# Mutating a nanobody against a winged helix-turn-helix regulator

The target is a winged helix-turn-helix transcriptional regulator from Chloroflexota, possibly one domain of it.

Target sequence: MNDKTIEQVYFFIATYDKNYGRSPSMREIARGTFLSLGNVVRYLDKLEMQGLISREPGIARSIRLLDKTPDSR

Starting nanobody, numbered sequentially rather than by an antibody scheme: QVQLQESGGGLVQPGGSLRLSCAASGSIASMALVGWYRQAPGKQREQVATIIGLGLLEYADSVKGRFTISRDNAKNTVYLQMNSLKPEDTAVYYCNAEVRTTLFESEESWGQGTQVTVSS

Structure prediction before any mutation:
Amino acid sequence: MNDKTIEQVYFFIATYDKNYGRSPSMREIARGTFLSLGNVVRYLDKLEMQGLISREPGIARSIRLLDKTPDSR
Amino acid sequence: QVQLQESGGGLVQPGGSLRLSCAASGSIASMALVGWYRQAPGKQREQVATIIGLGLLEYADSVKGRFTISRDNAKNTVYLQMNSLKPEDTAVYYCNAEVRTTLFESEESWGQGTQVTVSS
């Protein structure tokens, strides 16, 4: 994972989860990363395809962090 | 290690204002979280206001509308503007920062605290 923006989205989700014990909403991610909602969706799709998160489409606050692997750097 | 130093605390009358500052020894622009916590005598430390990532602001319900967190990345300083202060706001206020060290790990730093006393 060499895209700094993908890492920033992941870092935001992980930081939020650690501090609040729940998933951030899409709007909170957008605010925390200075991305549009459309771009947040695209980066979440990439993280899901890489096996770093799962989520339920259309359900707020449904992002879950998945297994930590070396390739997820 | 990021070092944090608070300033701006003191004694103030109810309804008054104070501005706290937190100077960091490193860049705050890239920190995962920076913010303010407080601890009153006999109570657990509680979150007051934080900046998560680049710009998500979170406030405790008890301070919404009265307190404003901000930062100046060029000065590596985080501020807490506290207006309409109440005796219940009396506490030691701590600056806190979280920095991601790896994809899966982070480190926290805490300041030494600054006393805010709101006399009734």
């Amino acid at each position: 994972m060499n895209d700094k923006t993908i890492e920033q989205v992941y870092f935001f989700i992980a930081t939020y989860d650690k501090n609040y014990g729940r998933s951030p909403s899409m709007r909170e991610i957008a605010r925390g990363t200075f991305l549009s909602l459309g771009n947040v969706v695209r980066y979440l799709d990439k993280l899901e395809m890489q096996g770093l998160i799962s989520r339920e489409p259309g359900i707020a606050r449904s992002i879950r962090l998945l297994d930590k692997t070396p390739d997820s750097r | 290690q990021v070092q944090l130093q608070e300033s701006g605390g003191g004694l103030v009358q109810p309804g008054g204002s104070l501005r706290l500052s937190c100077a960091a020894s490193g860049s705050i622009a890239s920190m995962a979280l920076v913010g303010w916590y407080r601890q009153a005598p006999g109570k657990q430390r509680e979150q007051v206001a934080t900046i998560i990532g680049l710009g998500l602001l979170e406030y405790a319900d008890s301070v919404k509308g009265r307190f404003t967190i901000s930062r100046d990345n060029a000065k590596n300083t985080v501020y807490l503007q506290m207006n309409s202060l109440k005796p219940e706001d009396t506490a030691v206020y701590y600056c806190n920062a979280e920095v991601r060290t790896t994809l899966f790990e982070s480190e926290e730093s805490w300041g030494q605290g600054t006393q805010v006393t709101v006399s009734s």

All structures and outcomes here come from computation, not from measurement.

## Trial 1

The R100->Y/F104->R variant's affinity is estimated to be lower than that of the starting design. In CDR3, Y100 packs against target F11 as the arginine did, while R104 trades packing on target Y10 for a salt bridge to D67. Binder L33 also loses target N19, and framework Q47 loses target Y20. The new charge pair seemingly cannot repay these losses.

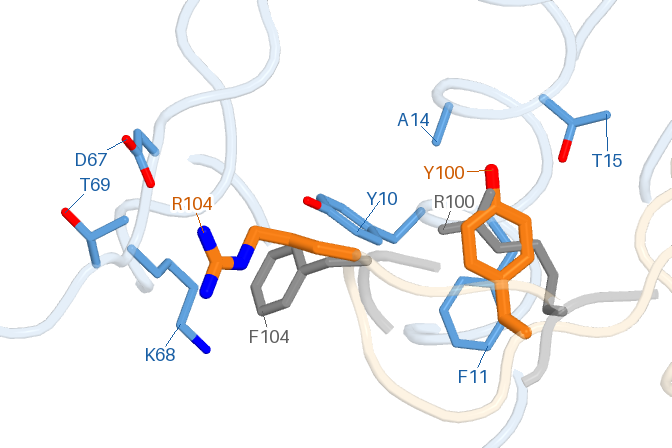
R100->Y/F104->R near target Y10, F11 and D67, with old side chains gray, new ones orange and target residues blue. In every panel, a dashed line is a polar contact in that particular model; only those that persist from model to model count as bonds in the text.

## Trial 2

Here L56->D/F104->L lowers predicted binding sharply, and the model cannot place the variant reliably. The original L56, in CDR2, lies against target F12, Y16, E28 and R31. Aspartate would remove that hydrophobic cover and bring negative charge near E28, though losing the F104 ring from target Y10 may matter too.

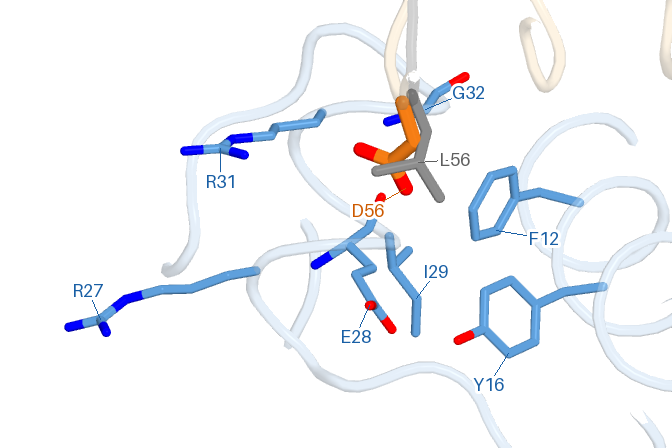
L56->D laid onto the earlier design's pose, near target F12, Y16, E28 and R31.

## Trial 3

Between the starting design and V34->L/R100->W, the better predicted binder is the variant. W100 keeps the contact with target F11, extends to A14 and hydrogen-bonds to T15, while the backbone of binder L103 gains a hydrogen bond to target Y10. Tryptophan's broad ring and NH donor plausibly suit this helical surface. CDR1 position 34 has no lasting target contact with either residue, but could help indirectly. Both mutations are carried forward.

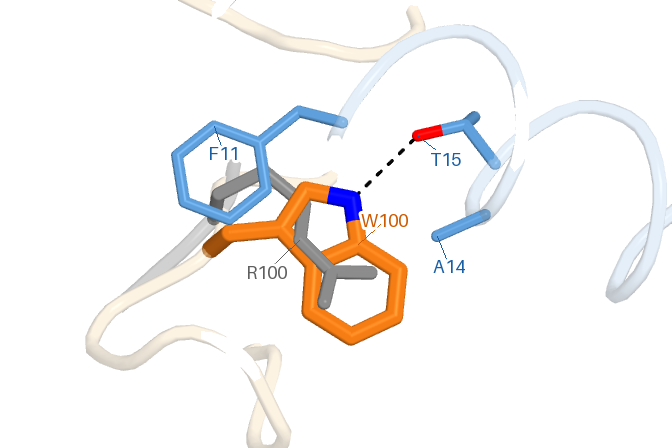
R100->W beside target F11, A14 and T15.

## Trial 4

Compared with the best design so far, E98->S/V99->R is predicted to bind better. In CDR3, E98 gives up its packing and salt bridge with target K18, and neither S98 nor R99 holds a stable target contact. Binder E108 also loses its salt bridge to K18, while binder Q47 gains a hydrogen bond to target N19. These contacts do not readily explain the gain. Both mutations stay.

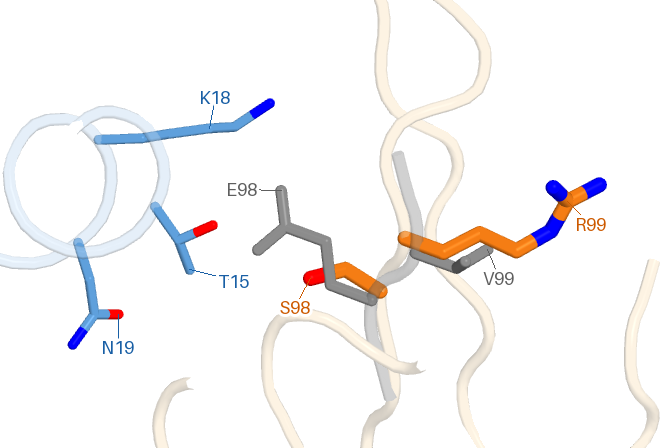
E98->S/V99->R with target T15, K18 and N19.

## Trial 5

Per the model, binding after G53->R/L54->R falls steeply, with no dependable pose. In the best design so far, G53 grazes target F12 and G32, while L54 packs on target T33 and F34 and forms a backbone-to-backbone hydrogen bond with G32. Long, charged side chains probably fit poorly where CDR2 comes so close.

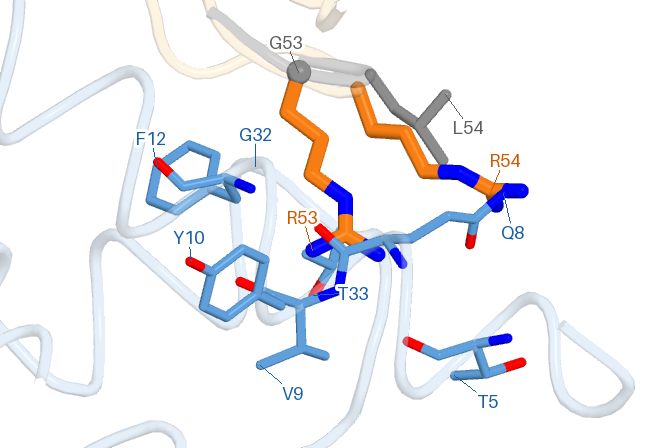
G53->R/L54->R laid onto the earlier design's pose, near target F12, G32 and T33.

## Trial 6

Affinity with T50->D/L56->Y is estimated to be below that of the best design so far. In CDR2, D50 hydrogen-bonds to target N19 and Y20, where threonine only brushed Y20, but binder Q47 loses its bonds to those same residues. Y56 adds a hydrogen bond to target E28 and gives up packing on R31. New hydrogen bonds may bring little when they displace existing contacts.

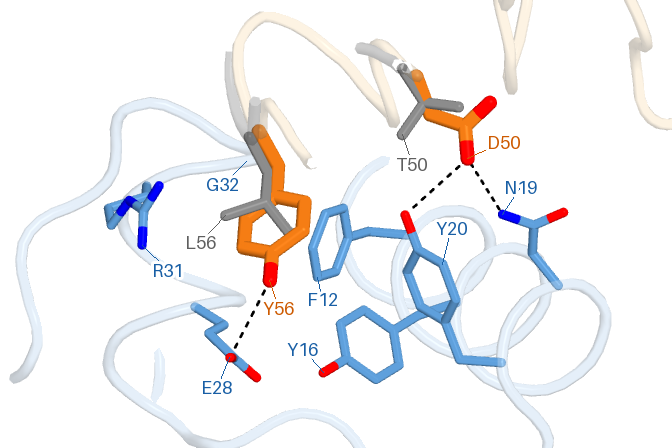
T50->D/L56->Y with target N19, Y20, E28 and R31.

## Trial 7

G55->D/L56->Y weakens the modelled binding. D55 only skims target R31 and G32, forms no salt bridge and loses glycine's light touch on target F34. Y56 again bonds to target E28 and leaves R31. Elsewhere, binder L103 gains packing on target L52, while binder F104 loses target K68. Tyrosine at 56 is a shared suspect with trial 6, though it is not tested alone.

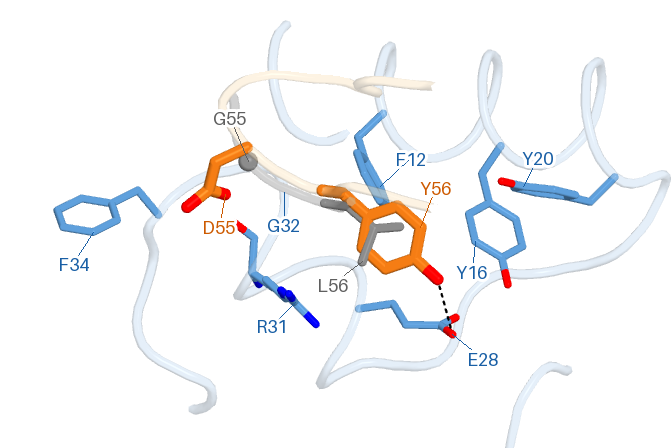
G55->D/L56->Y near target E28, R31, G32 and F34.

## Trial 8

Set against L33->R/L103->A, the best design so far is by far the better predicted binder. The variant has no trustworthy pose. Binder L33, in CDR1, normally rests on target T15 and N19, and binder L103 covers target Y10 and F11. Adding charge at the first site or shrinking the side chain at the second could each undo useful packing.

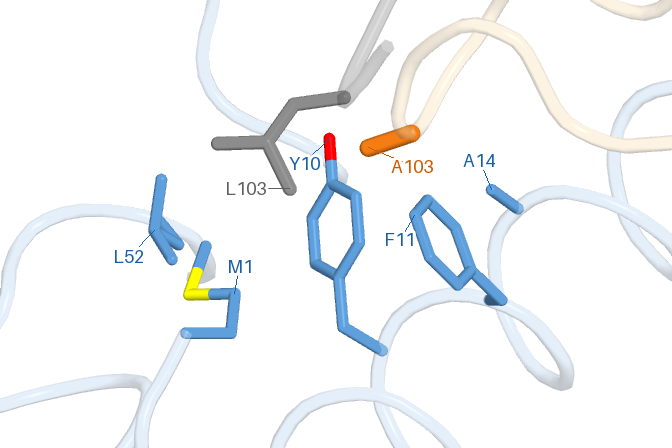
L103->A laid onto the earlier design's pose, near target Y10 and F11.

## Trial 9

L56->T/S106->D is predicted to be much worse than the best design so far, and its placement is uncertain. Threonine is shorter and more polar than leucine, and probably cannot cover target F12 and Y16 as well. CDR3's S106 lies at the edge of target K18, but any attraction an aspartate offers there fails to rescue the pair.

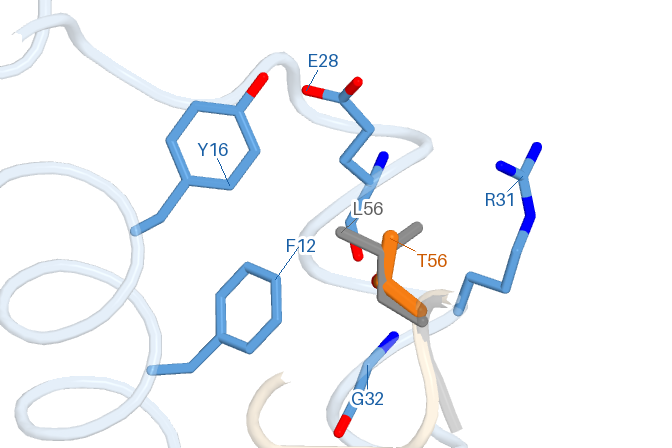
L56->T laid onto the earlier design's pose, near target F12, Y16, E28 and R31.

## Trial 10

With G53->S/S106->I, computed binding drops a long way. S53 packs on target F12 and hydrogen-bonds to the backbone of target G32, and I106 packs on target K18, all closer contacts than before. The contacts therefore do not explain the loss. One possibility is that CDR2 needs a backbone shape that glycine adopts more easily.

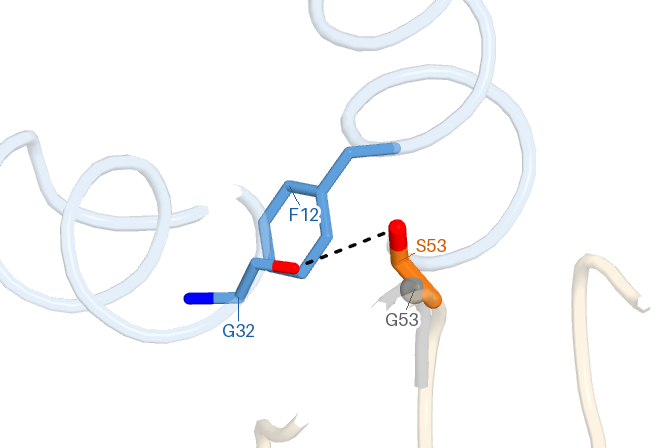
G53->S beside target F12 and G32.

## Trial 11

The estimated affinity of A32->L/L33->F is far below that of the best design so far. Binder position 32 shifts from target T15 to F11, while F33 keeps leucine's contacts with T15 and N19. Binder T50 gains a hydrogen bond to target Y20, but Q47 loses its bonds to target N19 and Y20, and L103 its backbone bond to target Y10. Extra bulk in CDR1 may disturb how the nanobody sits.

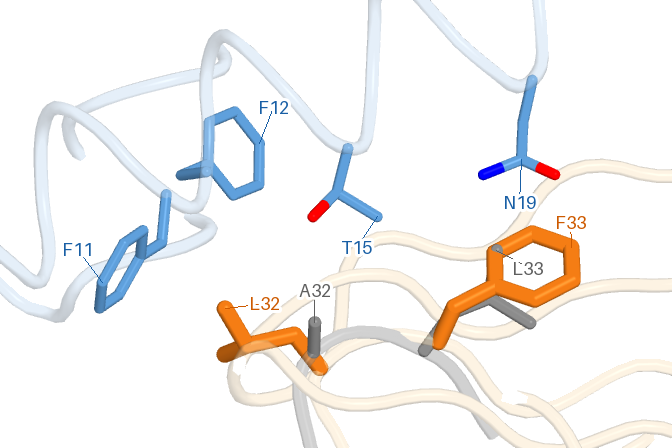
A32->L/L33->F with target F11, T15 and N19.

## Trial 12

Here L54->F/T102->V greatly reduces predicted binding and leaves the pose in doubt. T102, in CDR3, makes only glancing contact with target F11, whereas L54 sits against target T33 and F34. Phenylalanine is also hydrophobic, so if position 54 is responsible, shape probably matters as well as polarity.

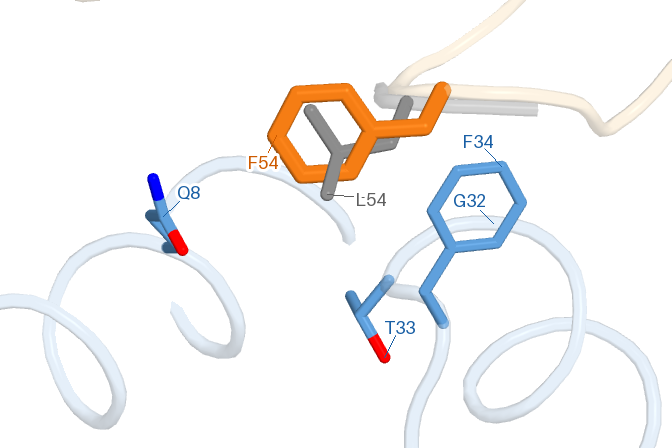
L54->F near target G32, T33 and F34.

## Trial 13

Of I52->G/L54->I and the best design so far, the model strongly prefers the latter, finding no convincing pose for the variant. Glycine removes the side chain that packs on target F12, T15 and Y20, likely leaving a gap. Isoleucine at 54 branches nearer the backbone than leucine and might also disturb the hydrogen bond to target G32.

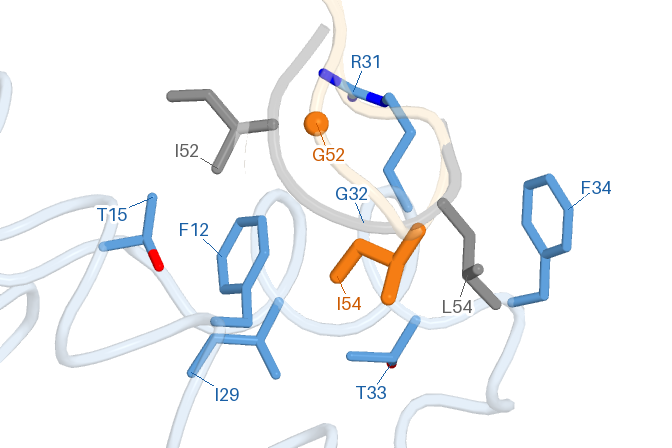
I52->G/L54->I laid onto the earlier design's pose, near target F12, T15, G32 and F34.

## Trial 14

T50->L/S106->I is predicted to improve on the best design so far. I106 packs on target K18, which serine hardly reached; lysine's long hydrocarbon stem can be a good partner for a nonpolar side chain. L50 only brushes target N19 and Y20. Binder E58 gains a hydrogen bond to Y20, while L103 loses its backbone bond to target Y10. Both mutations are carried forward. Since I106 also appeared in trial 10, S53 is the likelier cause of that loss.

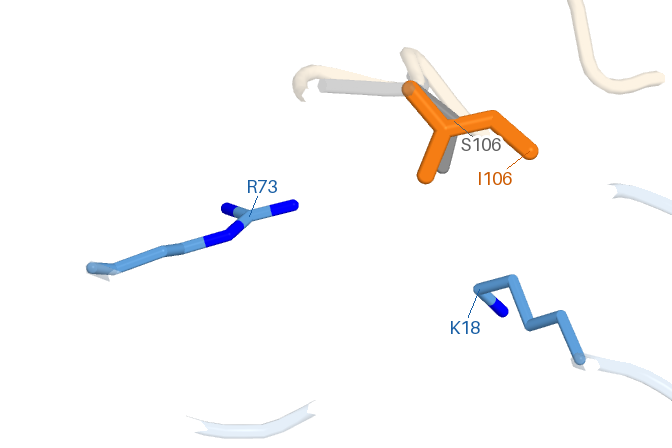
S106->I with target K18 and R73.

## Trial 15

Per the model, L56->W/T102->S moves binding downward. W56 keeps leucine's packing partners and adds a hydrogen bond to target Y20, while S102, like threonine, just grazes target F11. Binder I52 gains packing on target N19 and G55 a backbone bond to target G32, but binder L33 and Q47 both lose N19. The larger ring may shift its neighbors, though the contacts give no clear cause.

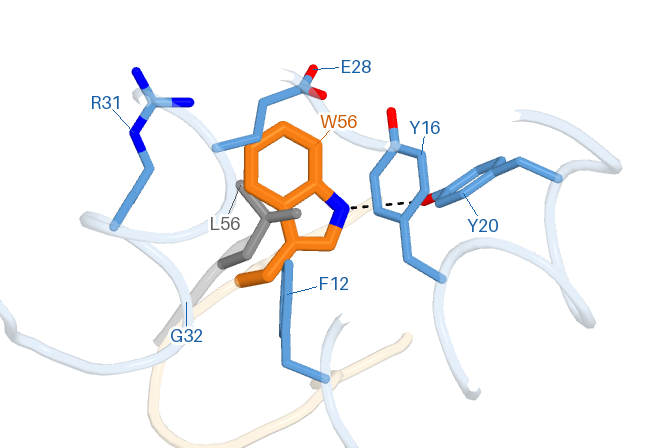
L56->W among target F12, Y16, Y20, E28 and R31.

## Trial 16

The L54->P/I106->S variant is estimated to bind less tightly than the best design so far. Proline, which has no backbone NH, keeps target F34 but loses T33 and the hydrogen bond to G32, which binder G55 takes up. S106 gives up most of the contact with target K18. Binder W100 now reaches K18 and L103 regains its bond to target Y10, apparently without making up the difference.

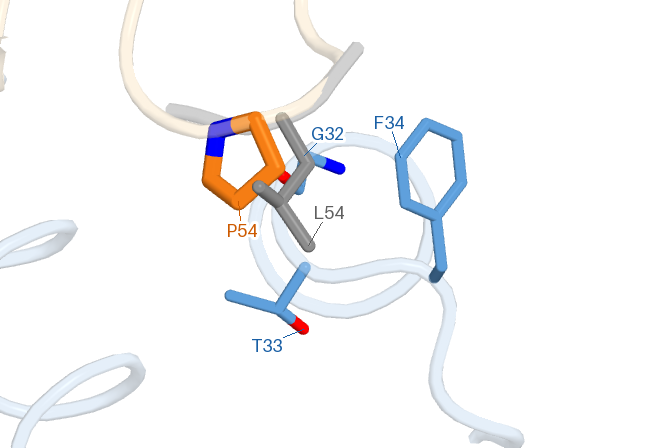
L54->P beside target G32, T33 and F34.

## Trial 17

L50->H/G55->E lowers predicted binding markedly. H50 packs on target N19 and hydrogen-bonds to Y20, but binder Q47 and E58 lose their respective bonds to those residues. E55 packs on target R31 and F34 without a salt bridge, while binder L56 loses R31. As in trial 6, the new side chains seem to compete with established contacts.

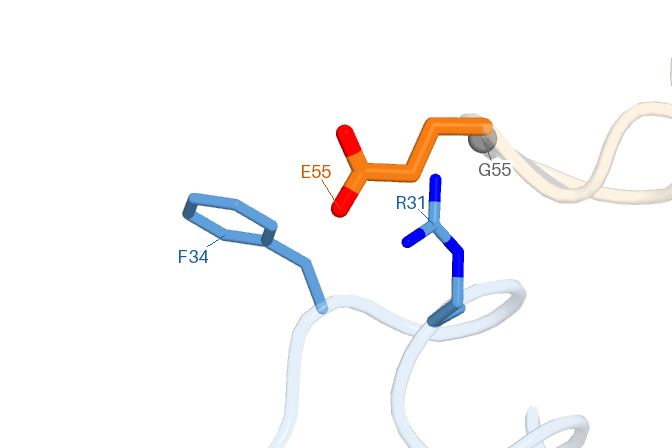
G55->E near target R31 and F34.

## The resulting design

The best design overall comes from trial 14 and carries V34->L/T50->L/E98->S/V99->R/R100->W/S106->I. It is predicted to bind far better than the start, with a confidently modelled interface.

Final sequence: QVQLQESGGGLVQPGGSLRLSCAASGSIASMALLGWYRQAPGKQREQVALIIGLGLLEYADSVKGRFTISRDNAKNTVYLQMNSLKPEDTAVYYCNASRWTTLFEIEESWGQGTQVTVSS

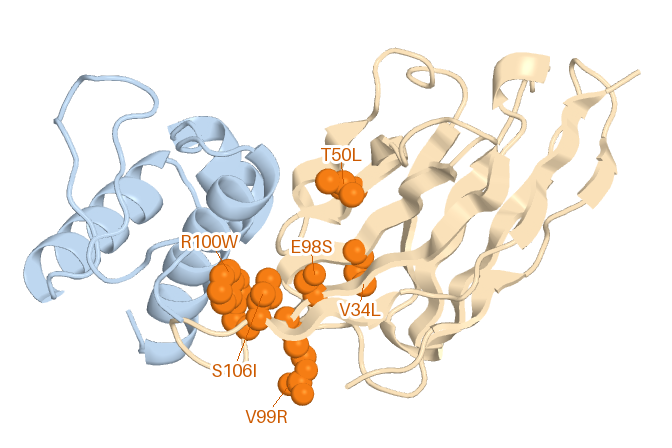
The final complex, with the target pale blue, the binder pale orange and side chains that differ from the start as orange spheres.

## What this target wants

Because mutations come in pairs, preferences at single positions are inferences. The predictions favor hydrophobic packing along the target's aromatic-rich helical face. In CDR2, that means I52 on target F12, T15 and Y20, L56 on F12, Y16, E28 and R31, and L54 on T33 and F34 with its backbone bonded to G32. Glycine is preferred at binder positions 53 and 55.

In CDR3, they favor W100 on target F11, A14 and T15, L103 on Y10 and F11, F104 on K68, and I106 along K18, where salt bridges appear dispensable. CDR1 does best with its small A32 and medium-sized L33 against target T15. Binder Q47 and E58 supply hydrogen bonds to target N19 and Y20, with nonpolar L50 nearby.

The predictions argue against replacing L54 or L56, even with other hydrophobic residues, and against trimming I52 or L103, enlarging the CDR1 side chains, or adding polar groups that compete with existing hydrogen bonds.